# Mutations in a minibinder against restriction endonuclease subunit S

The target was restriction endonuclease subunit S from Alistipes sp.

Target sequence: MIKLENIATIQTGVYLKSSPSPDTCYLQVNDFDEEGNIRSTVRPTTTINHKAAHHLLTANDLLLAAKGGKNFCTIAPAQFGPCVASPSFLIIRINNPSCVLPEYLCGFLNLPSTRQLLTAQAQGSAITSLSKADLEEFEIPLPPLERQQACIALTRLHHCEQALYKAIAERRRQITDYKLTKIYKDER

Starting binder sequence: MSFEEYIKQYEELIKLLEELAELFPEIIEALDNNGEISDFMEKKIQKILEKIKDAKIKVIKNLI

This is the structural model for those sequences.
């Protein structure tokens, strides 16, 4: 077990005003579903200035929702161009992503047991959010890269399995609807 | 059993689920064109469903 502050720099998100000529996406918790998947509707709404430039998300940054009912971890999106995260997020920037794989850490932080431990460290107040200091002192398992890759592989397989079940169920519903429609028309 | 062996069994389950998913366009087309699926297609679906059942049992047993 190792403290997060030993392997990552943790920052709070930033407040930015909307801009009439936006070039930067401002990520809020509501831009993500309950599983941390970003919605396709995300678009630029703000402009970043030199004072806030260090808040720009980089590849492999993790976003941890620290407030509200959505408690998820996700990797910073790459498909939308420049992004910054709102103060509802804590940003985890891994010092050496070749030694601590971002997807491994994201998967660990998304475990229900891990979320319960993070909640216990954040105190039990109904409006108390997880602080930067709480996250910095939080301990994580850091196995060899081979084991980290194995955890990533299992997580991806489970996600793929769930997506396939959903797709198959929708197709089966379509077939059932077709058969019922034919029965209602033909009576046979 | 090893973690690597578990991953391999899980990958086999995923492959079978993908095969089943890929049959649905053919099934829907057959229903649209003929109102039913062929005996050949029914046997193919049955075979894949049995393989999925067996693969799921292997994955579940290795979790326990």
């Amino acid at each position: 077990m190792i403290k997060l502050e030993n392997i990552a720099t943790i920052q709070t998100g930033v407040y930015l005003k909307s801009s009439p000529s936006p070039d930067t996406c401002y990520l809020q918790v509501n831009d993500f579903d309950e599983e941390g998947n970003i919605r396709s509707t995300v678009r630029p709404t703000t402009t970043i200035n030199h004072k806030a430039a260090h808040h720009l998300l980089t590849a492999n940054d993790l976003l941890l929702a620290a407030k509200g009912g959505k408690n998820f971890c996700t990797i910073a999106p790459a498909q939308f161009g420049p992004c910054v995260a709102s103060p509802s997020f804590l940003i985890i920037r891994i010092n050496n992503p070749s030694c601590v794989l971002p997807e491994y850490l994201c998967g660990f932080l998304n475990l229900p047991s891990t979320r319960q431990l993070l909640t216990a460290q954040a105190q039990g107040s109904a409006i108390t959010s997880l602080s930067k200091a709480d996250l910095e002192e939080f301990e994580i398992p850091l196995p060899p890269l081979e084991r980290q890759q194995a955890c990533i592989a299992l997580t991806r397989l489970h996600h793929c399995e769930q997506a396939l079940y959903k797709a198959i169920a929708e197709r089966r519903r379509q077939i059932t609807d077709y058969k019922l429609t034919k029965i209602y028309k033909d009576e046979r | 059993m090893s973690f690597e062996e578990y991953i391999k069994q899980y990958e086999e389950l995923i492959k079978l689920l993908e095969e089943l998913a890929e049959l649905f366009p053919e099934i829907i087309e057959a229903l649209d064109n003929n109102g039913e699926i062929s005996d050949f297609m029914e046997k193919k679906i049955q075979k894949i469903l049995e393989k999925i059942k067996d693969a799921k049992i292997k994955v579940i047993k290795n979790l326990i």

Every structure and binding effect described here was predicted by computation rather than measured.

1. The complex formed with the binder bearing F3R and Y10W was likely far looser than with the parent sequence, the best design so far and here the starting binder. In the parent, binder Phe3 lay against target Ala150 and Leu154, while binder Tyr10 covered target Leu154 and Leu157 and hydrogen-bonded to Glu161. The mutant could not be placed reliably. A charge on a nonpolar patch or a bulkier ring may have been responsible.

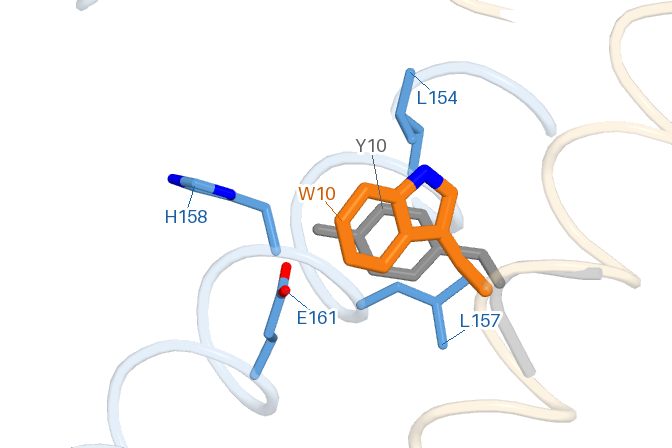
Y10W overlaid on the parent's pose, with the old side chain gray, the new one orange, and target Leu154, Leu157, His158 and Glu161 blue. Here and below, any dashes link polar atoms that lie close in one sampled model; the description keeps to bonds found in a majority of the models.

2. With Y10D and F24Y, predicted affinity was greatly lowered relative to the parent sequence. Binder Phe24 had nestled among target Ile168, Arg171, Arg172 and Ile175, where an added hydroxyl might be costly to bury. Aspartate at binder position 10 would also bring a negative charge near target Glu161. No dependable model of the complex emerged to distinguish these explanations.

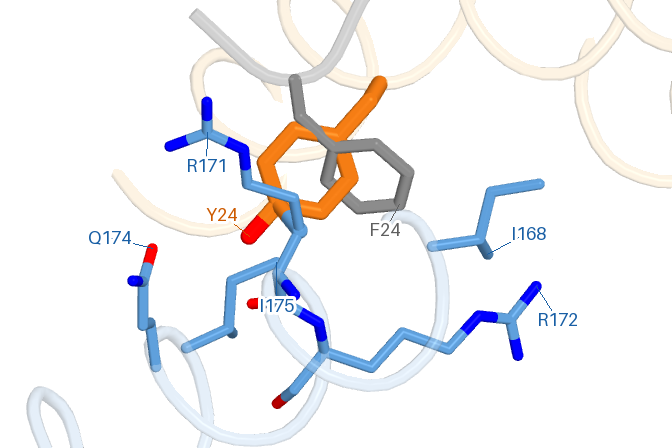
F24Y beside target Ile168, Arg171, Arg172, Gln174 and Ile175.

3. As a variant of the parent sequence, the Y10F and E11K mutant was predicted to be a much weaker binder. Its position on the target was uncertain. Phenylalanine kept the ring but lacked the hydroxyl that had bonded to target Glu161, suggesting that this bond mattered. However, the charge reversal at binder position 11, which had touched target Leu157, could also have contributed.

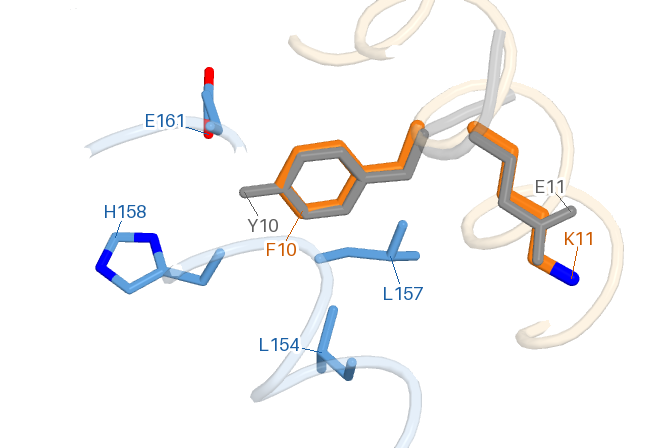
Y10F and E11K beside target Leu154, Leu157, His158 and Glu161.

4. L31E and D32S yielded a binder computed to be about equivalent to the parent sequence. Binder Leu31 had rested on target Ile175 and Tyr178. Glutamate kept the packing and backbone hydrogen bond with Tyr178 and exchanged the Ile175 contact for a salt bridge to target Lys179, perhaps an even trade. Binder residue 32 only grazed Tyr178 in either form. Neither mutation was kept.

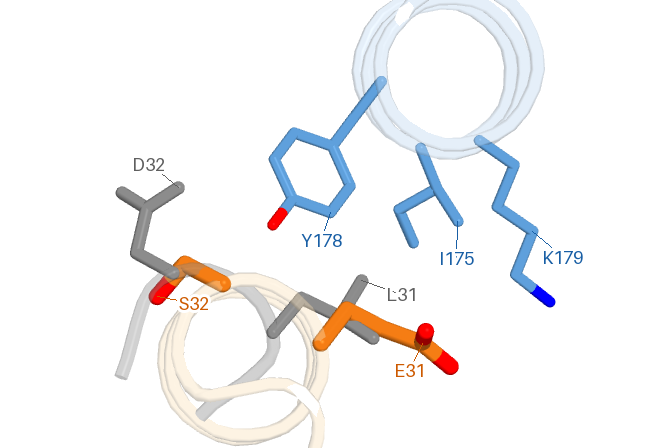
L31E and D32S near target Ile175, Tyr178 and Lys179.

5. Carrying I14V and E18Y, the binder was essentially unchanged in predicted binding. Binder Ile14 had contacted target Cys160, Glu161 and Leu164, whereas the smaller valine met Leu157. Tyrosine at binder position 18 leaned on target Leu164 as glutamate had, so the ring found no new partner. The parent sequence was retained.

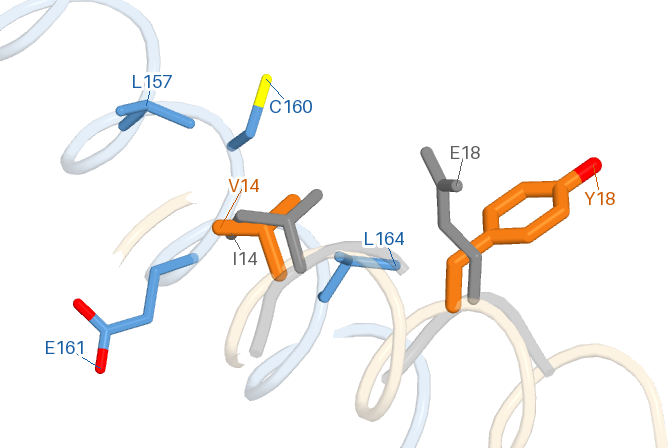
I14V and E18Y with target Leu157, Cys160, Glu161 and Leu164.

6. The complex with the binder bearing I7L and E11W was likely looser than with the parent sequence. Binder Leu7 preserved isoleucine's contacts with target Leu154 and Leu157 and added Ala153, while binder Trp11 touched target Leu157 as glutamate had. These contacts did not explain the decline.

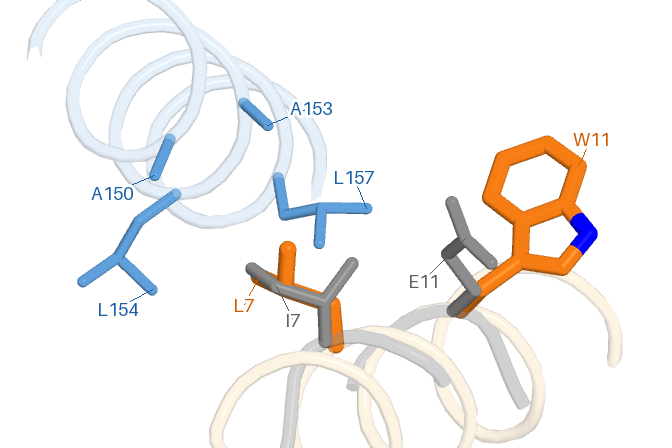
I7L and E11W with target Ala150, Ala153, Leu154 and Leu157.

7. With I14E and L17I, modelled affinity was lowered relative to the parent sequence. The binder sat differently on the target. Its residue 14 left target Cys160, Glu161 and Leu164 for Leu157, and its residue 17 left target Leu164 and Tyr165 for Leu157 and Glu161. A carboxylate in a largely nonpolar site beside Glu161 may have encouraged the shift, as may the altered branching at position 17.

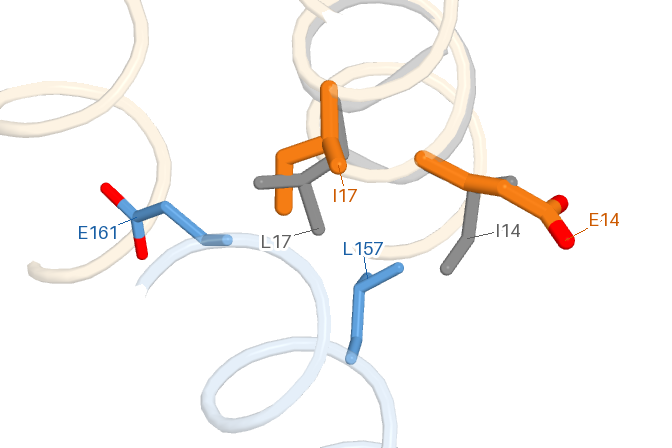
L17I and I14E near target Leu157 and Glu161, with the parent binder overlaid on the new pose.

8. The I14V and P25D variant was predicted to be a much stronger binder, and it became the parent sequence. Binder Val14 again traded target Cys160, Glu161 and Leu164 for Leu157. Binder Pro25 had made no consistent contact, but aspartate lay against target Arg171 and formed a salt bridge with it. Binder Phe3, Ile7 and Ile28 also gained contacts with target Arg147, Ala153 and Gln174, respectively. The charge pair and the removal of a proline from the helix were plausible causes, since I14V had brought no gain alongside E18Y, but neither mutation was tested alone.

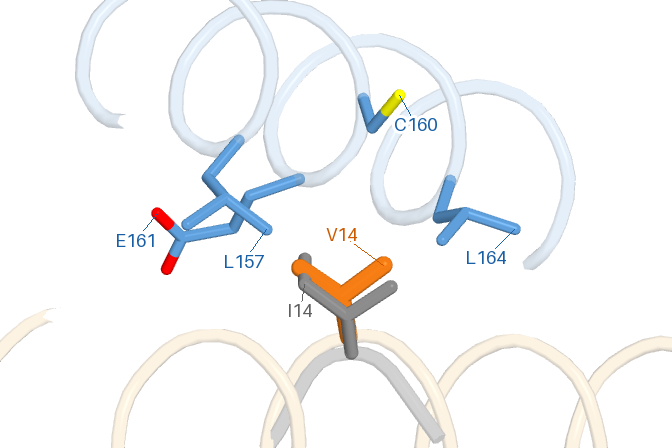
I14V among target Leu157, Cys160, Glu161 and Leu164.

9. Y10I and E18D, applied to this new parent, yielded a far looser predicted binder. In the parent, binder Tyr10 hydrogen-bonded to both target His158 and Glu161, which an isoleucine side chain could not do. Aspartate at binder position 18 offered less reach toward target Leu164 and generally suits helices less well than glutamate. Either could have mattered, as no bound arrangement was convincing.

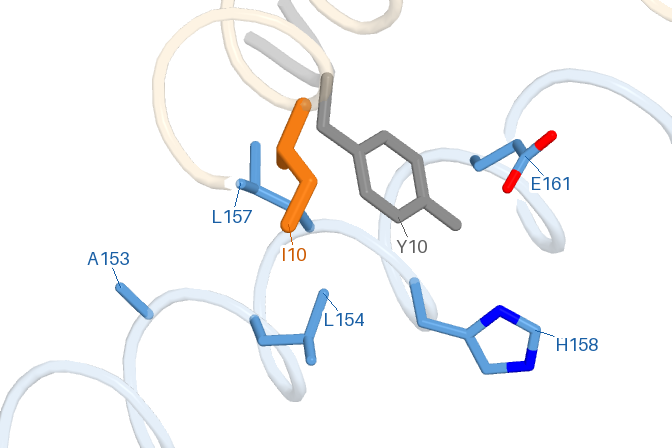
Y10I overlaid on the parent's pose near target Ala153, Leu154, Leu157, His158 and Glu161.

10. Carrying D25Y and L31K, the binder was impaired in predicted binding relative to the parent sequence. Binder Tyr25 still touched target Arg171, but the salt bridge was gone. Binder Lys31 retained the packing and backbone hydrogen bond with target Tyr178 but lost Ile175. A new contact between binder Ala21 and target Ile168 apparently did not offset these losses.

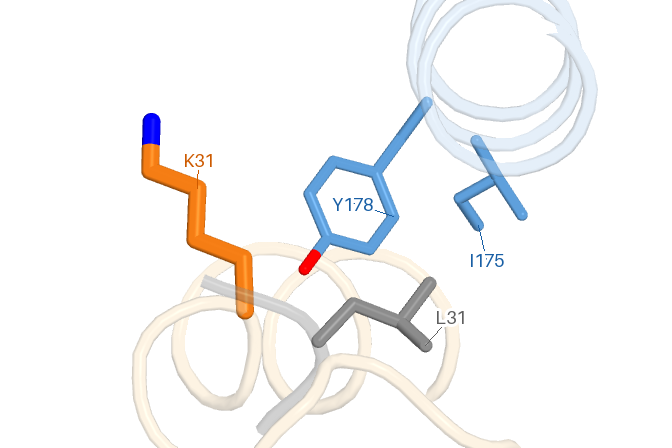
L31K beside target Ile175 and Tyr178.

11. The complex with the binder bearing Y10F and K56D was likely much looser than with the parent sequence. Its geometry could not be modelled with confidence. Binder position 10 again lost its hydrogen-bonding group, while Lys56, which had reached from the binder's second helix to target Tyr165, became short and acidic. The recurrence cast suspicion on Y10F, although a second mutation accompanied it both times.

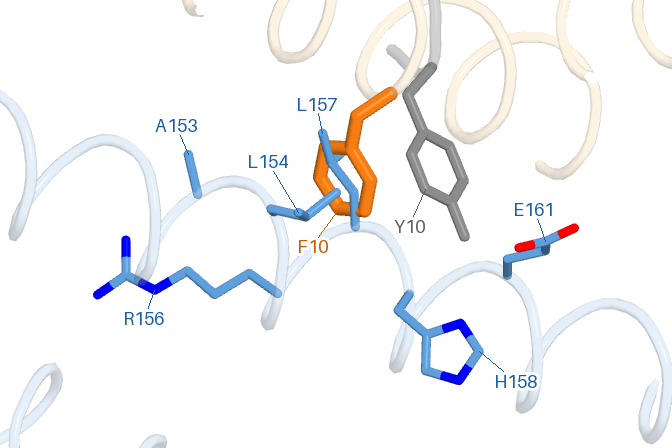
Y10F overlaid on the parent's pose near target residues including Leu154, Leu157, His158 and Glu161.

12. With F3Y and E18P, computed affinity fell far below that of the parent sequence. Binder Phe3 had touched target Arg147, Ala150 and Leu154, of which tyrosine kept only Ala150. Binder Pro18 still met target Leu164, but proline lacks the backbone amide hydrogen that a helix needs and may have distorted it. A new contact from binder Val14 to target Cys160 and a hydrogen bond from binder Lys56 to target Tyr165 evidently did not compensate.

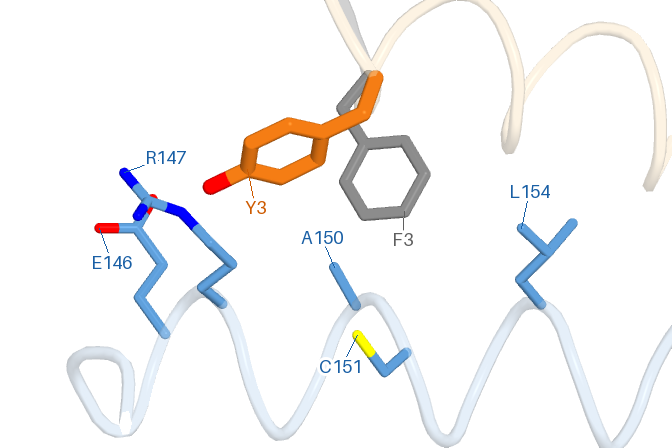
F3Y with target Glu146, Arg147, Ala150, Cys151 and Leu154.

13. As a variant of the parent sequence, the L17G and F24D mutant was expected to be a far weaker binder. Binder Leu17 had covered target Leu164, Tyr165 and Ile168, and binder Phe24 the adjoining surface through Ile175. Glycine removed one side chain and aspartate made the other small and charged. The mutant had no well-defined placement, plausibly because it had lost the hydrophobic middle of the interface.

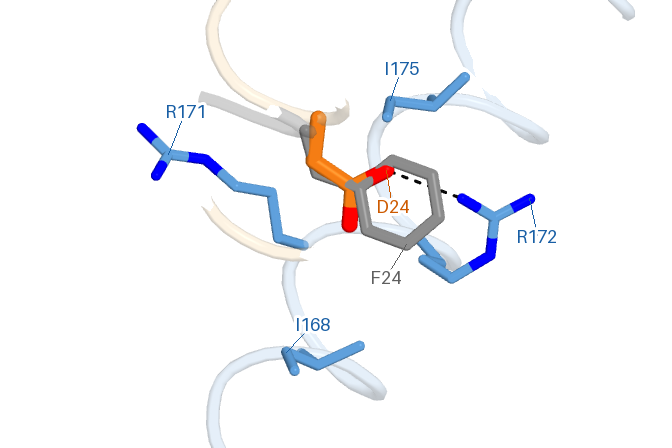
F24D with target Ile168, Arg171, Arg172 and Ile175.

14. Y6L and Y10K yielded a tighter predicted binder, which became the parent sequence. Binder Leu6 touched target Leu154 as tyrosine had. Binder Lys10 kept the packing on target Leu154 and Leu157 and the hydrogen bond to His158, and now formed a salt bridge with Glu161. Its long carbon chain and charged tip seemed to fill both of tyrosine's roles, though its effect was not separated from that of Y6L. Binder Leu13 and Val14 gained contact with target Glu161, and binder Ala21 with target Arg171, while binder Phe3 lost target Leu154.

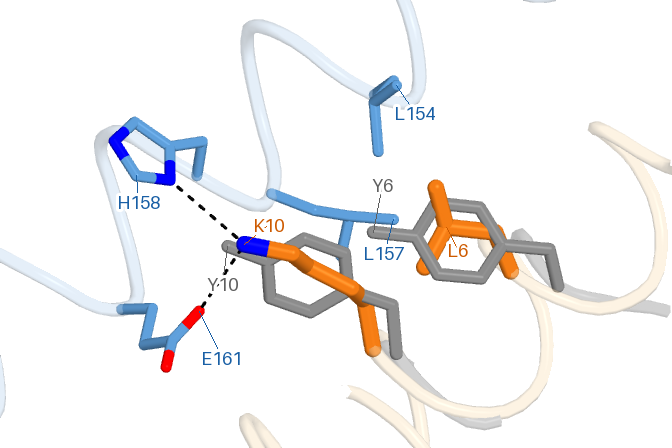
Y10K and Y6L with target Leu154, Leu157, His158 and Glu161.

15. Carrying I37P and I60R, the binder was about unchanged in predicted binding. Neither binder position, 37 in the loop or 60 in the second helix, engaged the target consistently before or after. Binder Asp32 gained a hydrogen bond to target Tyr178, and binder Glu36 a salt bridge to target Lys182. Meanwhile, the hydrogen bonds from binder Lys10 to target His158 and from the binder's Leu31 backbone to Tyr178 disappeared, possibly cancelling the gains. The mutations were not kept.

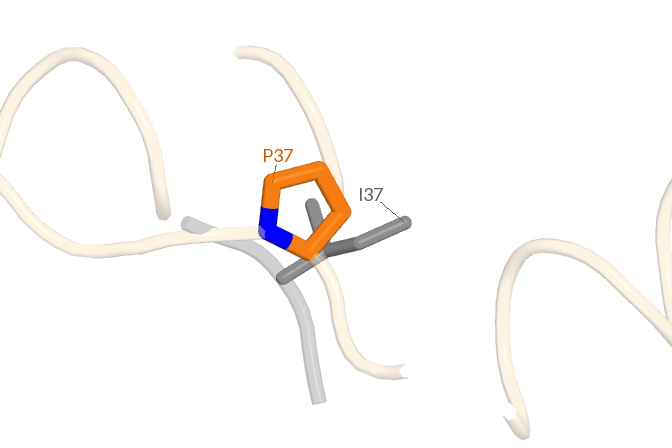
I37P, with no target residue near enough to be drawn.

The best design was mutant 14, which carried Y6L, Y10K, I14V and P25D. Its interface was modelled with confidence, and it was predicted to bind far better than the starting binder.

Final binder sequence: MSFEELIKQKEELVKLLEELAELFDEIIEALDNNGEISDFMEKKIQKILEKIKDAKIKVIKNLI

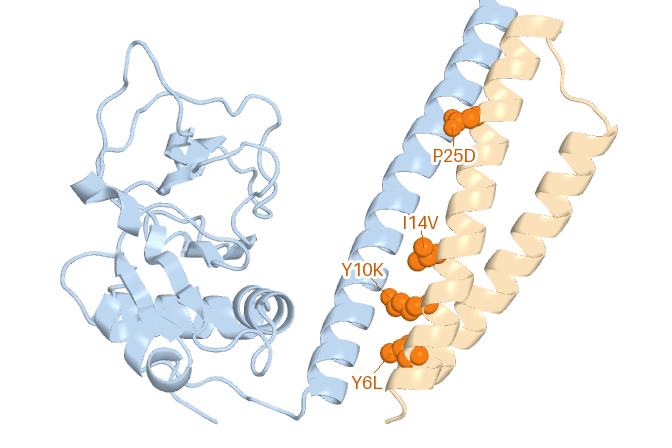
The final complex, with the target pale blue, the binder pale orange and the side chains that differ from the start as orange spheres.

On this target, the predictions favored a binder helix with a long nonpolar face and well-placed complementary charges. Binder Phe3, Leu6 and Ile7 covered the target's helical surface from Arg147 to Leu157. Binder Leu17, Leu20 and Phe24 covered Leu164 to Ile175, and binder Ile27, Ile28 and Leu31 extended the interface to Tyr178. Binder position 14 accepted isoleucine or valine, and binder Lys56 added a contact with target Tyr165. The favored charges, each introduced with another mutation, were lysine at binder position 10, facing target His158 and Glu161, and aspartate at binder position 25, facing target Arg171.

The predictions disfavored mutants whose residue 10 seemed unable to donate a well-placed hydrogen bond to target Glu161, as well as those with charges at binder positions 3, 14 or 24, or with glycine or proline in the middle of the contact helix. Because all mutations came in pairs, these were cautions about combinations, with each residue's share inferred.